# Designing a minibinder for a clostridial universal stress protein

How can a small protein grip an exposed strand edge bordered by both greasy and charged side chains? The backbone calls for hydrogen-bond partners, the hydrophobic surface for cover, and the charges for water or an opposite charge. A 70-residue minibinder faces this problem on a nucleotide-binding universal stress protein of the UspA family from Clostridia. All structures and binding effects here are computed, not measured.

Target sequence: MLSKLAEELLAKNQLEAVNTSIDRIILAVDGSAPAIEATKYAIGLAKRNSSEIIAIFVDPDGEDAVIPENEWELLAKKTKRVRYGLAGLKLAHKYGKAYCINVKLLLLSGNPVKQIINVAEKEGADLIITGDTGLTGIKRIALGSIAEAVVEASDVPVLVVKGRKIL

Starting binder: MRAIELVEERRLPSGELHFRFRLNEGGRLVPSAEGRLLDIVVPPGSRVELYVKVDPSNPAAVEAFRAARR

Predicted starting complex, target first:
Amino acid sequence: MLSKLAEELLAKNQLEAVNTSIDRIILAVDGSAPAIEATKYAIGLAKRNSSEIIAIFVDPDGEDAVIPENEWELLAKKTKRVRYGLAGLKLAHKYGKAYCINVKLLLLSGNPVKQIINVAEKEGADLIITGDTGLTGIKRIALGSIAEAVVEASDVPVLVVKGRKIL
Amino acid sequence: MRAIELVEERRLPSGELHFRFRLNEGGRLVPSAEGRLLDIVVPPGSRVELYVKVDPSNPAAVEAFRAARR
Repeated sequence: MLSKLAEELLAKNQLEAVNTSIDRIILAVDGSAPAIEATKYAIGLAKRNSSEIIAIFVDPDGEDAVIPENEWELLAKKTKRVRYGLAGLKLAHKYGKAYCINVKLLLLSGNPVKQIINVAEKEGADLIITGDTGLTGIKRIALGSIAEAVVEASDVPVLVVKGRKIL
Repeated sequence: MRAIELVEERRLPSGELHFRFRLNEGGRLVPSAEGRLLDIVVPPGSRVELYVKVDPSNPAAVEAFRAARR
């Protein structure tokens, strides 16, 4: 259901440039429940807008780098965090395939906030989607430190998918 | 029940305005940074917040985001 205000703004902007679609979405994942909810949301949004998704997991251990795909499984065997992150990437690809959404996967290392922002800039992303917390499973509504920092640093809109309340 | 709530508007050290929206159940369109609408749908039981930075030298975009609530 469109709000009256949204309908009014659409009519008011009919004469402006048409460069307004959501063509490319950055999806930050780590295998956590909040990230899985964010993934489901991103797929639905991409289907509605015919968007491409770049799903990203950043391993905070090590220097800023792109991890070649042939090294992903070996790295996942070494650390639990990478195992969960890789599972999150594979889940995003699986959901994308099921809904005919193009999902590109990146496994990076280094500073998560910097790497997410850099990819969003390099790829010309229109939107960043993230969960509100990571693997630690914070039960409060507060943002996790990575999501908060991405929100503060990003020049593109950031959509935060909040986890469901737990009793 | 409001479809779009403006939760916070603050001025950043850069001079930009930082908007925080809460999007409620029912799905709603919200303006992009250029003053155009995004087609964002909020399913039942989900909560979504949208954060947007706007250059105040573009008054049409500022007005569009301030007017997007309700």

Each variant is compared with its parent, the best design so far. Replacements always refer to the binder.

## D39E, R47D, L50I and A67R

Binder D39 grazes the target's R48, loop residue R47 pairs backbones with target K162, L50 rests on target L159, and helical A67 meets target L5. What follows from replacing all four?

Predicted binding is much weaker. No reliable pose emerges, so the contacts cannot assign blame.

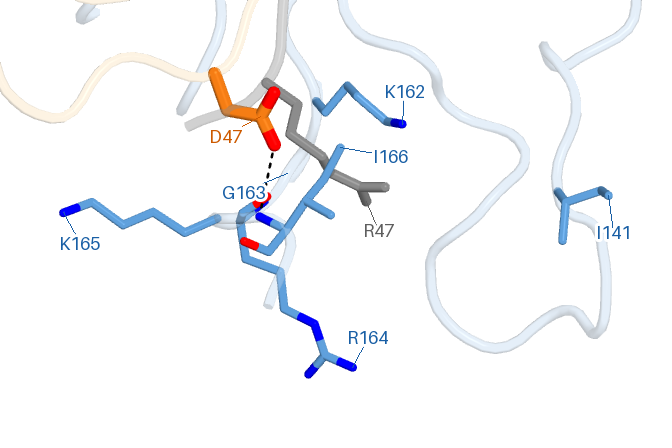
R47D near target K162 and K165, with the old side chain gray, the new one orange and target residues blue. These views use one predicted model apiece and draw its polar contacts as dashes; only those that persist from model to model count as bonds in the text.

## E63N

Binder E63, in the helix, has no lasting target contact. Does removing its charge matter?

Predicted binding is essentially unchanged, and the parent stays. N63 also lacks a partner. Salt bridges appear from binder D39 and K53 to target R48 and D155, without evident benefit.

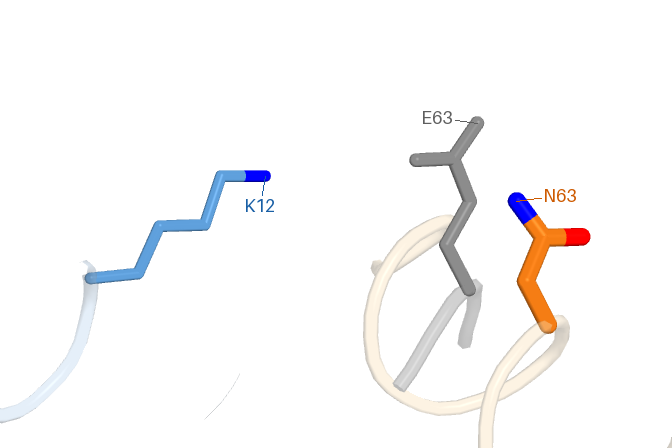
E63N near target K12.

## E16K and V41F

On strand 2, binder E16 lies near the target's like-charged D155. On strand 4, V41 hydrogen-bonds through its backbone to target Y41 and touches target R48. How does this pair fare?

It is predicted to bind better and becomes the parent. K16 forms a salt bridge with D155, while F41 keeps valine's contacts. Relieved repulsion and a broader surface against R48 may both contribute.

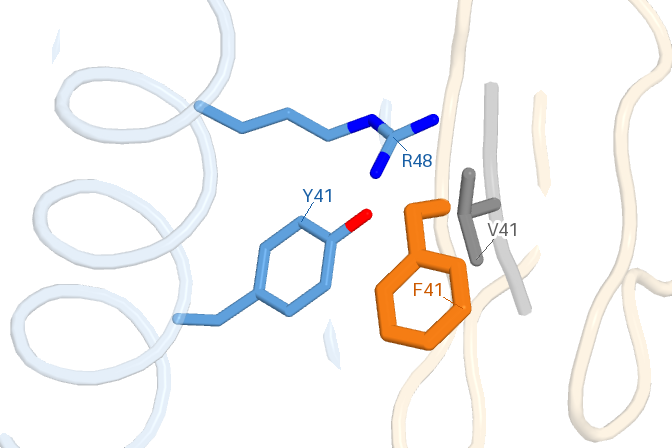
V41F beside target Y41 and R48.

## R10E, L50I, Y51V and E63F

Binder R10 forms a salt bridge with target E152. On strand 5, L50 touches target L159, and Y51 covers target V151 and V160. E63 has no partner. What do these replacements do?

Together they are predicted to impair binding severely, and no dependable pose is found. Placing an acid near E152 and removing the tyrosine ring are plausible, unseparated causes.

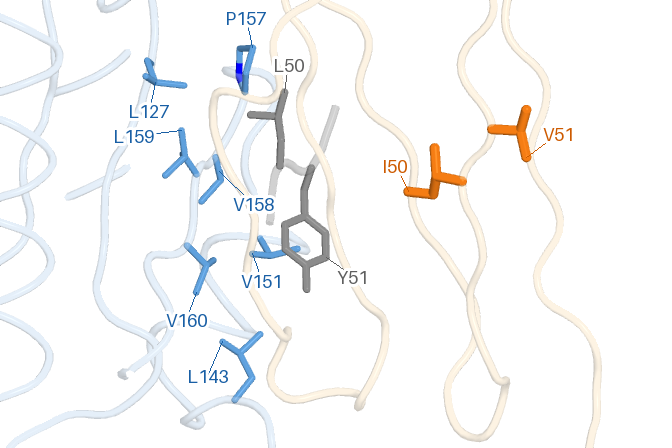
Y51V and L50I near target V151, L159 and V160, overlaid on the parent's pose.

## P31L and D39T

Binder P31, on strand 3, makes no stable contact, while D39 now forms a salt bridge with target R48. Is the result stronger or weaker?

The variant is predicted to bind more weakly. L31 finds no partner, and T39 only brushes target I22, L45 and N49. The bridge may have been lost with too little in return.

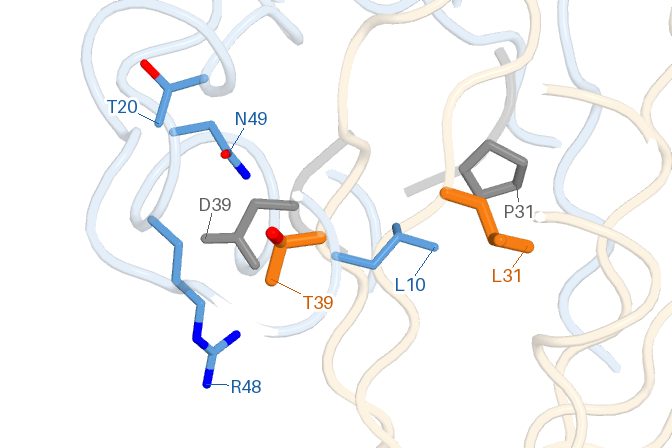
D39T and P31L with target T20, R48 and N49.

## L38D and I40F

On strand 4, binder L38 nestles against target I22 and P157, and I40 against target L159. What do an acid and a ring do here?

Predicted binding is weaker, and the binder repositions. D38 loses contact, while F40 meets target I43 and Y99 instead. Charge probably suits this hydrophobic patch poorly, and the ring may not fit.

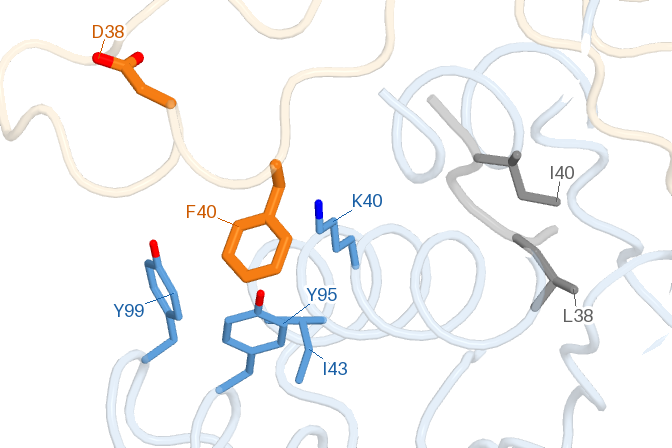
I40F and L38D near target I43 and Y99, with the old binder overlaid on the new pose.

## R28W, V48N, L50A and A60M

Binder R28 lies near the target's like-charged R48, V48 and L50 both cover target L159, and A60 skims target L15. What is their combined effect?

The variant is predicted to bind far worse. W28 reaches target S3 and M60 has no partner. N48 keeps valine's contacts and adds a hydrogen bond to target K162, but A50 hardly reaches L159. Poorer hydrophobic cover is a likely cost.

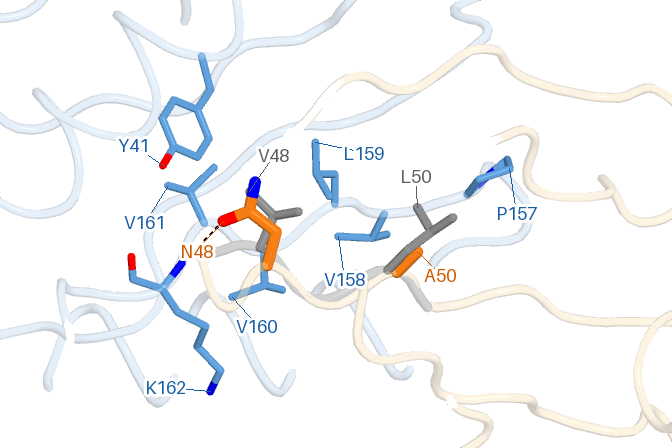
V48N and L50A beside target Y41, L159 and K162.

## H18L and D39P

Binder H18, on strand 2, leans on target V151, and D39 holds its bridge to target R48. How do leucine and proline compare?

They are predicted to improve binding and are carried forward. L18 stays on V151, plausibly a better hydrophobic match. P39 trades the bridge for contact with target T20, S21 and I22 and a backbone hydrogen bond to N49. Binder L37 also pairs backbones with target N19, which may compensate further.

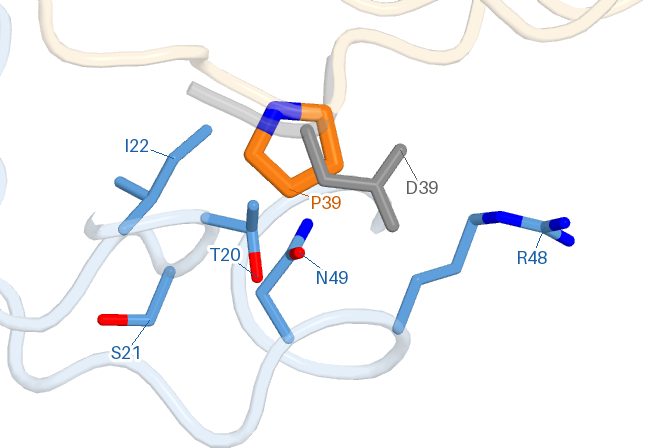
D39P among target T20, I22, R48 and N49.

## F41M and E49I

Binder F41 rests against target R48, while E49 pairs backbones with target V160 and touches K162. What happens with methionine and isoleucine?

Predicted binding is much weaker. Both positions keep their contacts, but binder R10 and K16 lose their bridges to target E152 and D155. That may be the cost, though the local contacts do not explain why it happens.

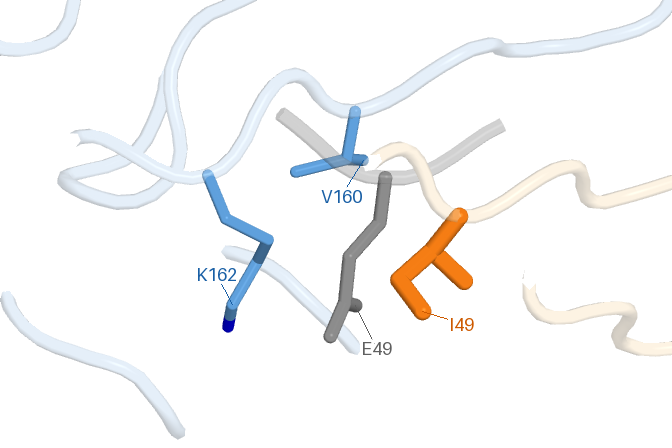
E49I beside target V160 and K162.

## P13R, L50I and K53P

Binder loop residue P13 has no partner, L50 touches target L159, and K53 bonds to the target's 152–154 backbone and D155. Where does this combination lead?

It is predicted to bind more tightly and becomes the parent. R13 stays free, I50 adds target P157, and P53 settles against target D155 and V156. Closer packing may outweigh the lost polar bonds. Evidently L50I can be accommodated, despite its earlier company.

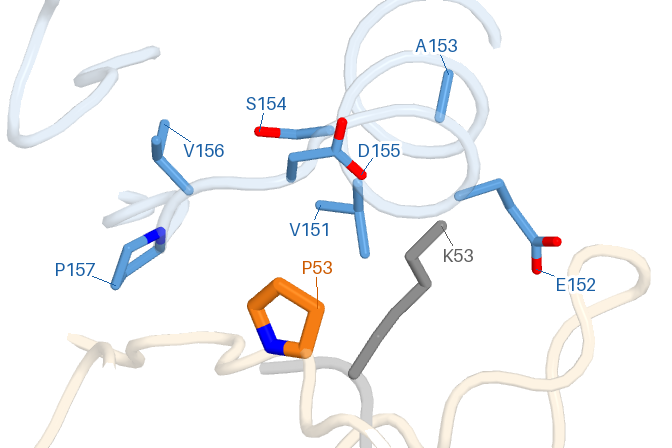
K53P beside target S154, D155 and V156.

## L18I, L37A, I40M and R47K

Binder L18 touches target V151, L37 meets target V18 and T20, I40 covers target L159, and R47 pairs with target K162. How much do these replacements matter?

The variant is predicted to bind far more weakly. I18, M40 and K47 keep those partners, but A37 barely reaches T20 and loses leucine's backbone pairing with target N19. Loosening that loop contact is one likely cause.

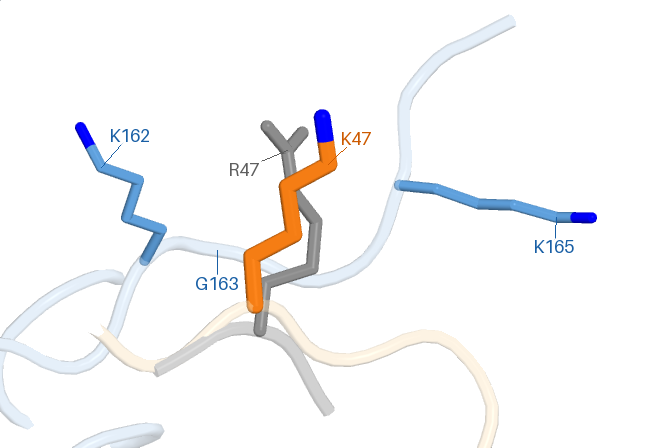
R47K near target K162 and K165.

## L38V, S46T and E49H

Binder L38 contacts target I22 and P157, loop residue S46 grazes target R164, and E49 pairs with target V160. What is the effect?

These replacements are predicted to impair binding greatly. H49 keeps its pairing and T46 brushes target V161, but V38 scarcely reaches I22, and binder L37 loses its bond to target N19. Valine may be too short.

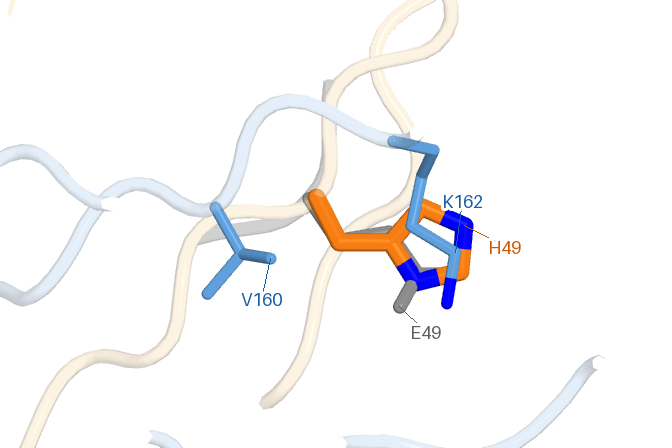
E49H beside target V160 and K162.

## V7L, L12T, S32V and L37R

Binder V7 has no partner, L12 touches target E152, S32 meets target P157, and L37 lies along target V18 to T20. How does this variant fare?

It is predicted to bind better, and all four replacements stay. L7 remains free, while T12 and V32 keep their partners. R37 retains V18 and the N19 backbone pairing, and binder R13 gains a backbone bond to E152. Valine may suit P157's nonpolar ring, though no replacement is isolated.

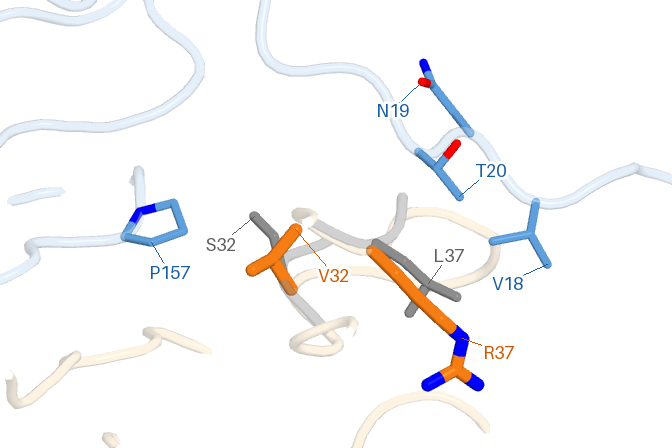
L37R and S32V with target V18, N19 and P157.

## F41Y, V48I, E49Q and I50K

Binder F41 meets target R48, V48 and I50 cover target L159, and E49 pairs with target V160. What happens when all four change?

Predicted binding is far weaker, with no trustworthy pose. Burying lysine's charge against L159 is the likeliest of several possible causes.

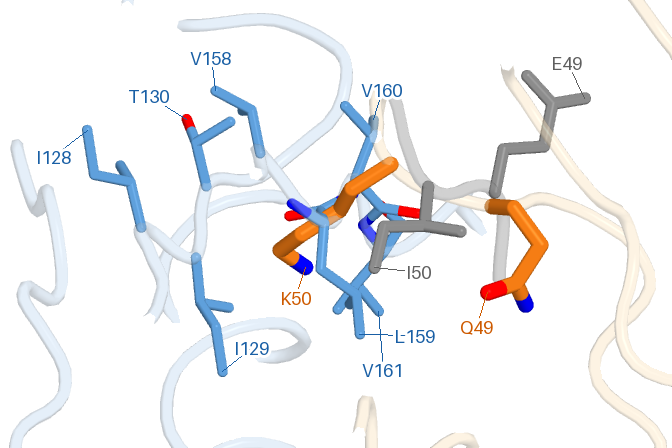
I50K and E49Q near target L159 and V160, overlaid on the parent's pose.

## F65L

Binder F65 sits in the helix without a steady target partner. Does leucine make a difference?

The variant is predicted to bind more tightly and becomes the parent. L65 has no partner either, so contacts do not explain the gain.

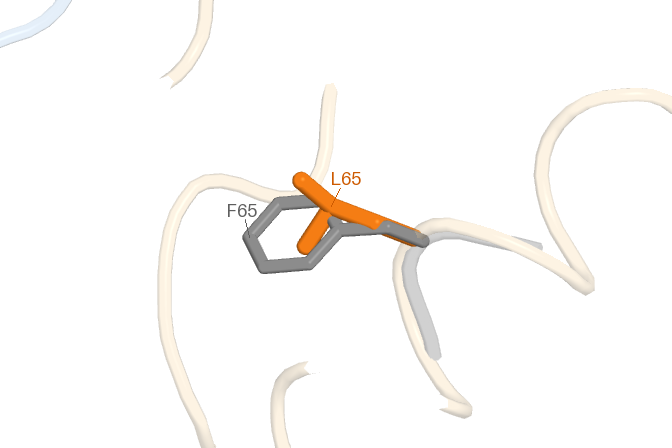
F65L, with no target residue close enough to draw.

## R10L, I40F, V42K and V48A

Binder R10 bridges to target E152, I40 covers target L45 and L159, V42 skims target Y41, and V48 touches target Y41 and L159. What results?

The variant is predicted to bind much worse and sits differently. L10 and K42 have no partners, and both F40 and A48 are off L159. Losing the bridge and the hydrophobic cover could each contribute.

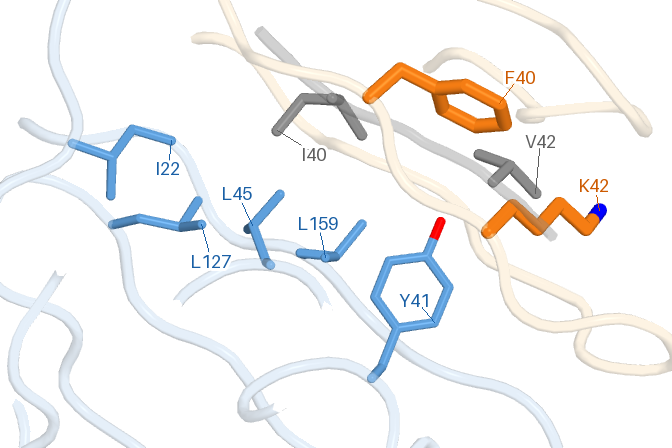
I40F and V42K near target Y41, L45 and L159.

## R36Y

Binder R36, on strand 4, touches target N19, hydrogen-bonds to the S21 backbone and forms a salt bridge with D126. How does tyrosine compare?

This single replacement is predicted to impair binding sharply. Y36 makes no lasting contact, and binder G35 and R37 lose their backbone bonds to N19. Arginine's reach and charge probably anchor this stretch.

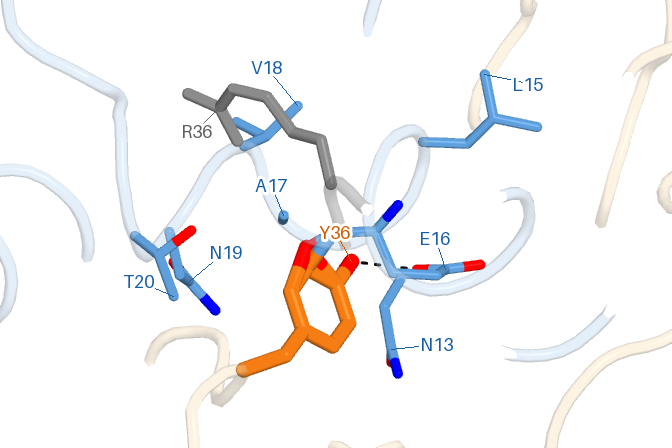
R36Y near target V18, N19 and T20, with the old binder overlaid on the new pose.

## F41A

Binder F41 lies against target R48 and bonds through its backbone to target Y41. What does alanine do here?

Predicted binding is far weaker. A41 loses contact, the binder moves, and its hold on target N19 and P157 loosens. Side-chain bulk apparently helps seat the strand, even though the hydrogen bond belongs to the backbone.

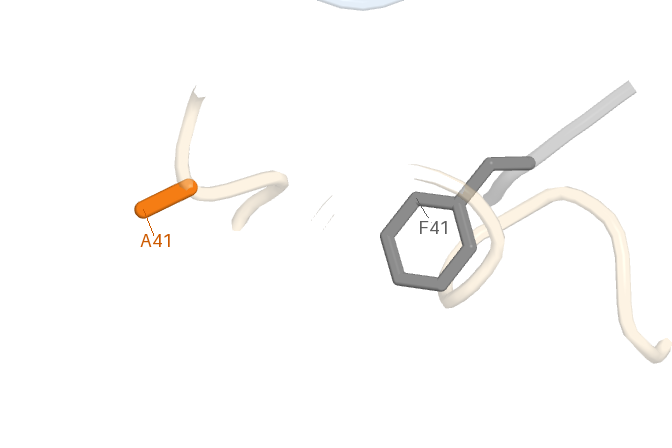
F41A, with the old binder overlaid on the new pose and no target residue close enough to draw.

## R13Y and V48I

Binder R13 bonds through its backbone to target E152, and V48 touches target Y41 and L159. What do tyrosine and isoleucine change?

Predicted binding is about the same, so the parent stays. Y13 keeps the bond and leans on E152, and I48 adds target V161. Both seem tolerated, but extra contact brings no evident gain.

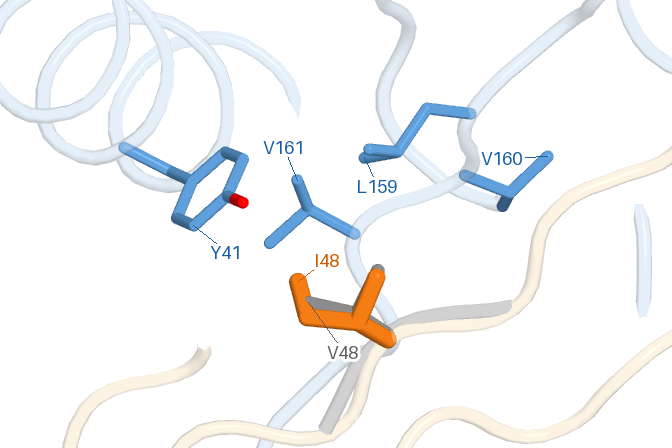
V48I beside target Y41, L159 and V161.

## What this target wants

The best design is the F65L variant, which also carries V7L, L12T, P13R, E16K, H18L, S32V, L37R, D39P, V41F, L50I and K53P. It is predicted to bind far better than the starting binder, with a confidently modelled interface.

Final binder: MRAIELLEERRTRSGKLLFRFRLNEGGRLVPVAEGRRLPIFVPPGSRVEIYVPVDPSNPAAVEALRAARR

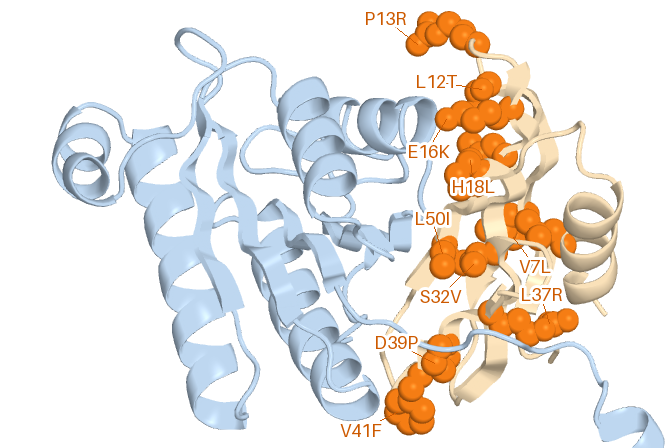
The final complex, with the target pale blue, the binder pale orange and changed side chains as orange spheres.

The predictions favor backbone pairing at two places: binder residues 47, 49 and 51 along the target's V158 to K162, and binder residues 35 and 37 with target N19. They favor aliphatic side chains at binder positions 38, 40, 48 and 50 over target I22, L45, P157 and L159. Binder L18 and Y51 cover target V151, and prolines at 39 and 53 fit against target loops.

Around this core, the predictions favor positive charges at binder positions 10, 16 and 36, facing target E152, D155 and D126, and phenylalanine at 41 against target R48. Single replacements support R36 and F41 directly, while the other interface preferences rest on combinations. The predictions argue against putting charge into the hydrophobic core, shortening its side chains, placing a ring at binder position 40, or loosening the hold on target N19.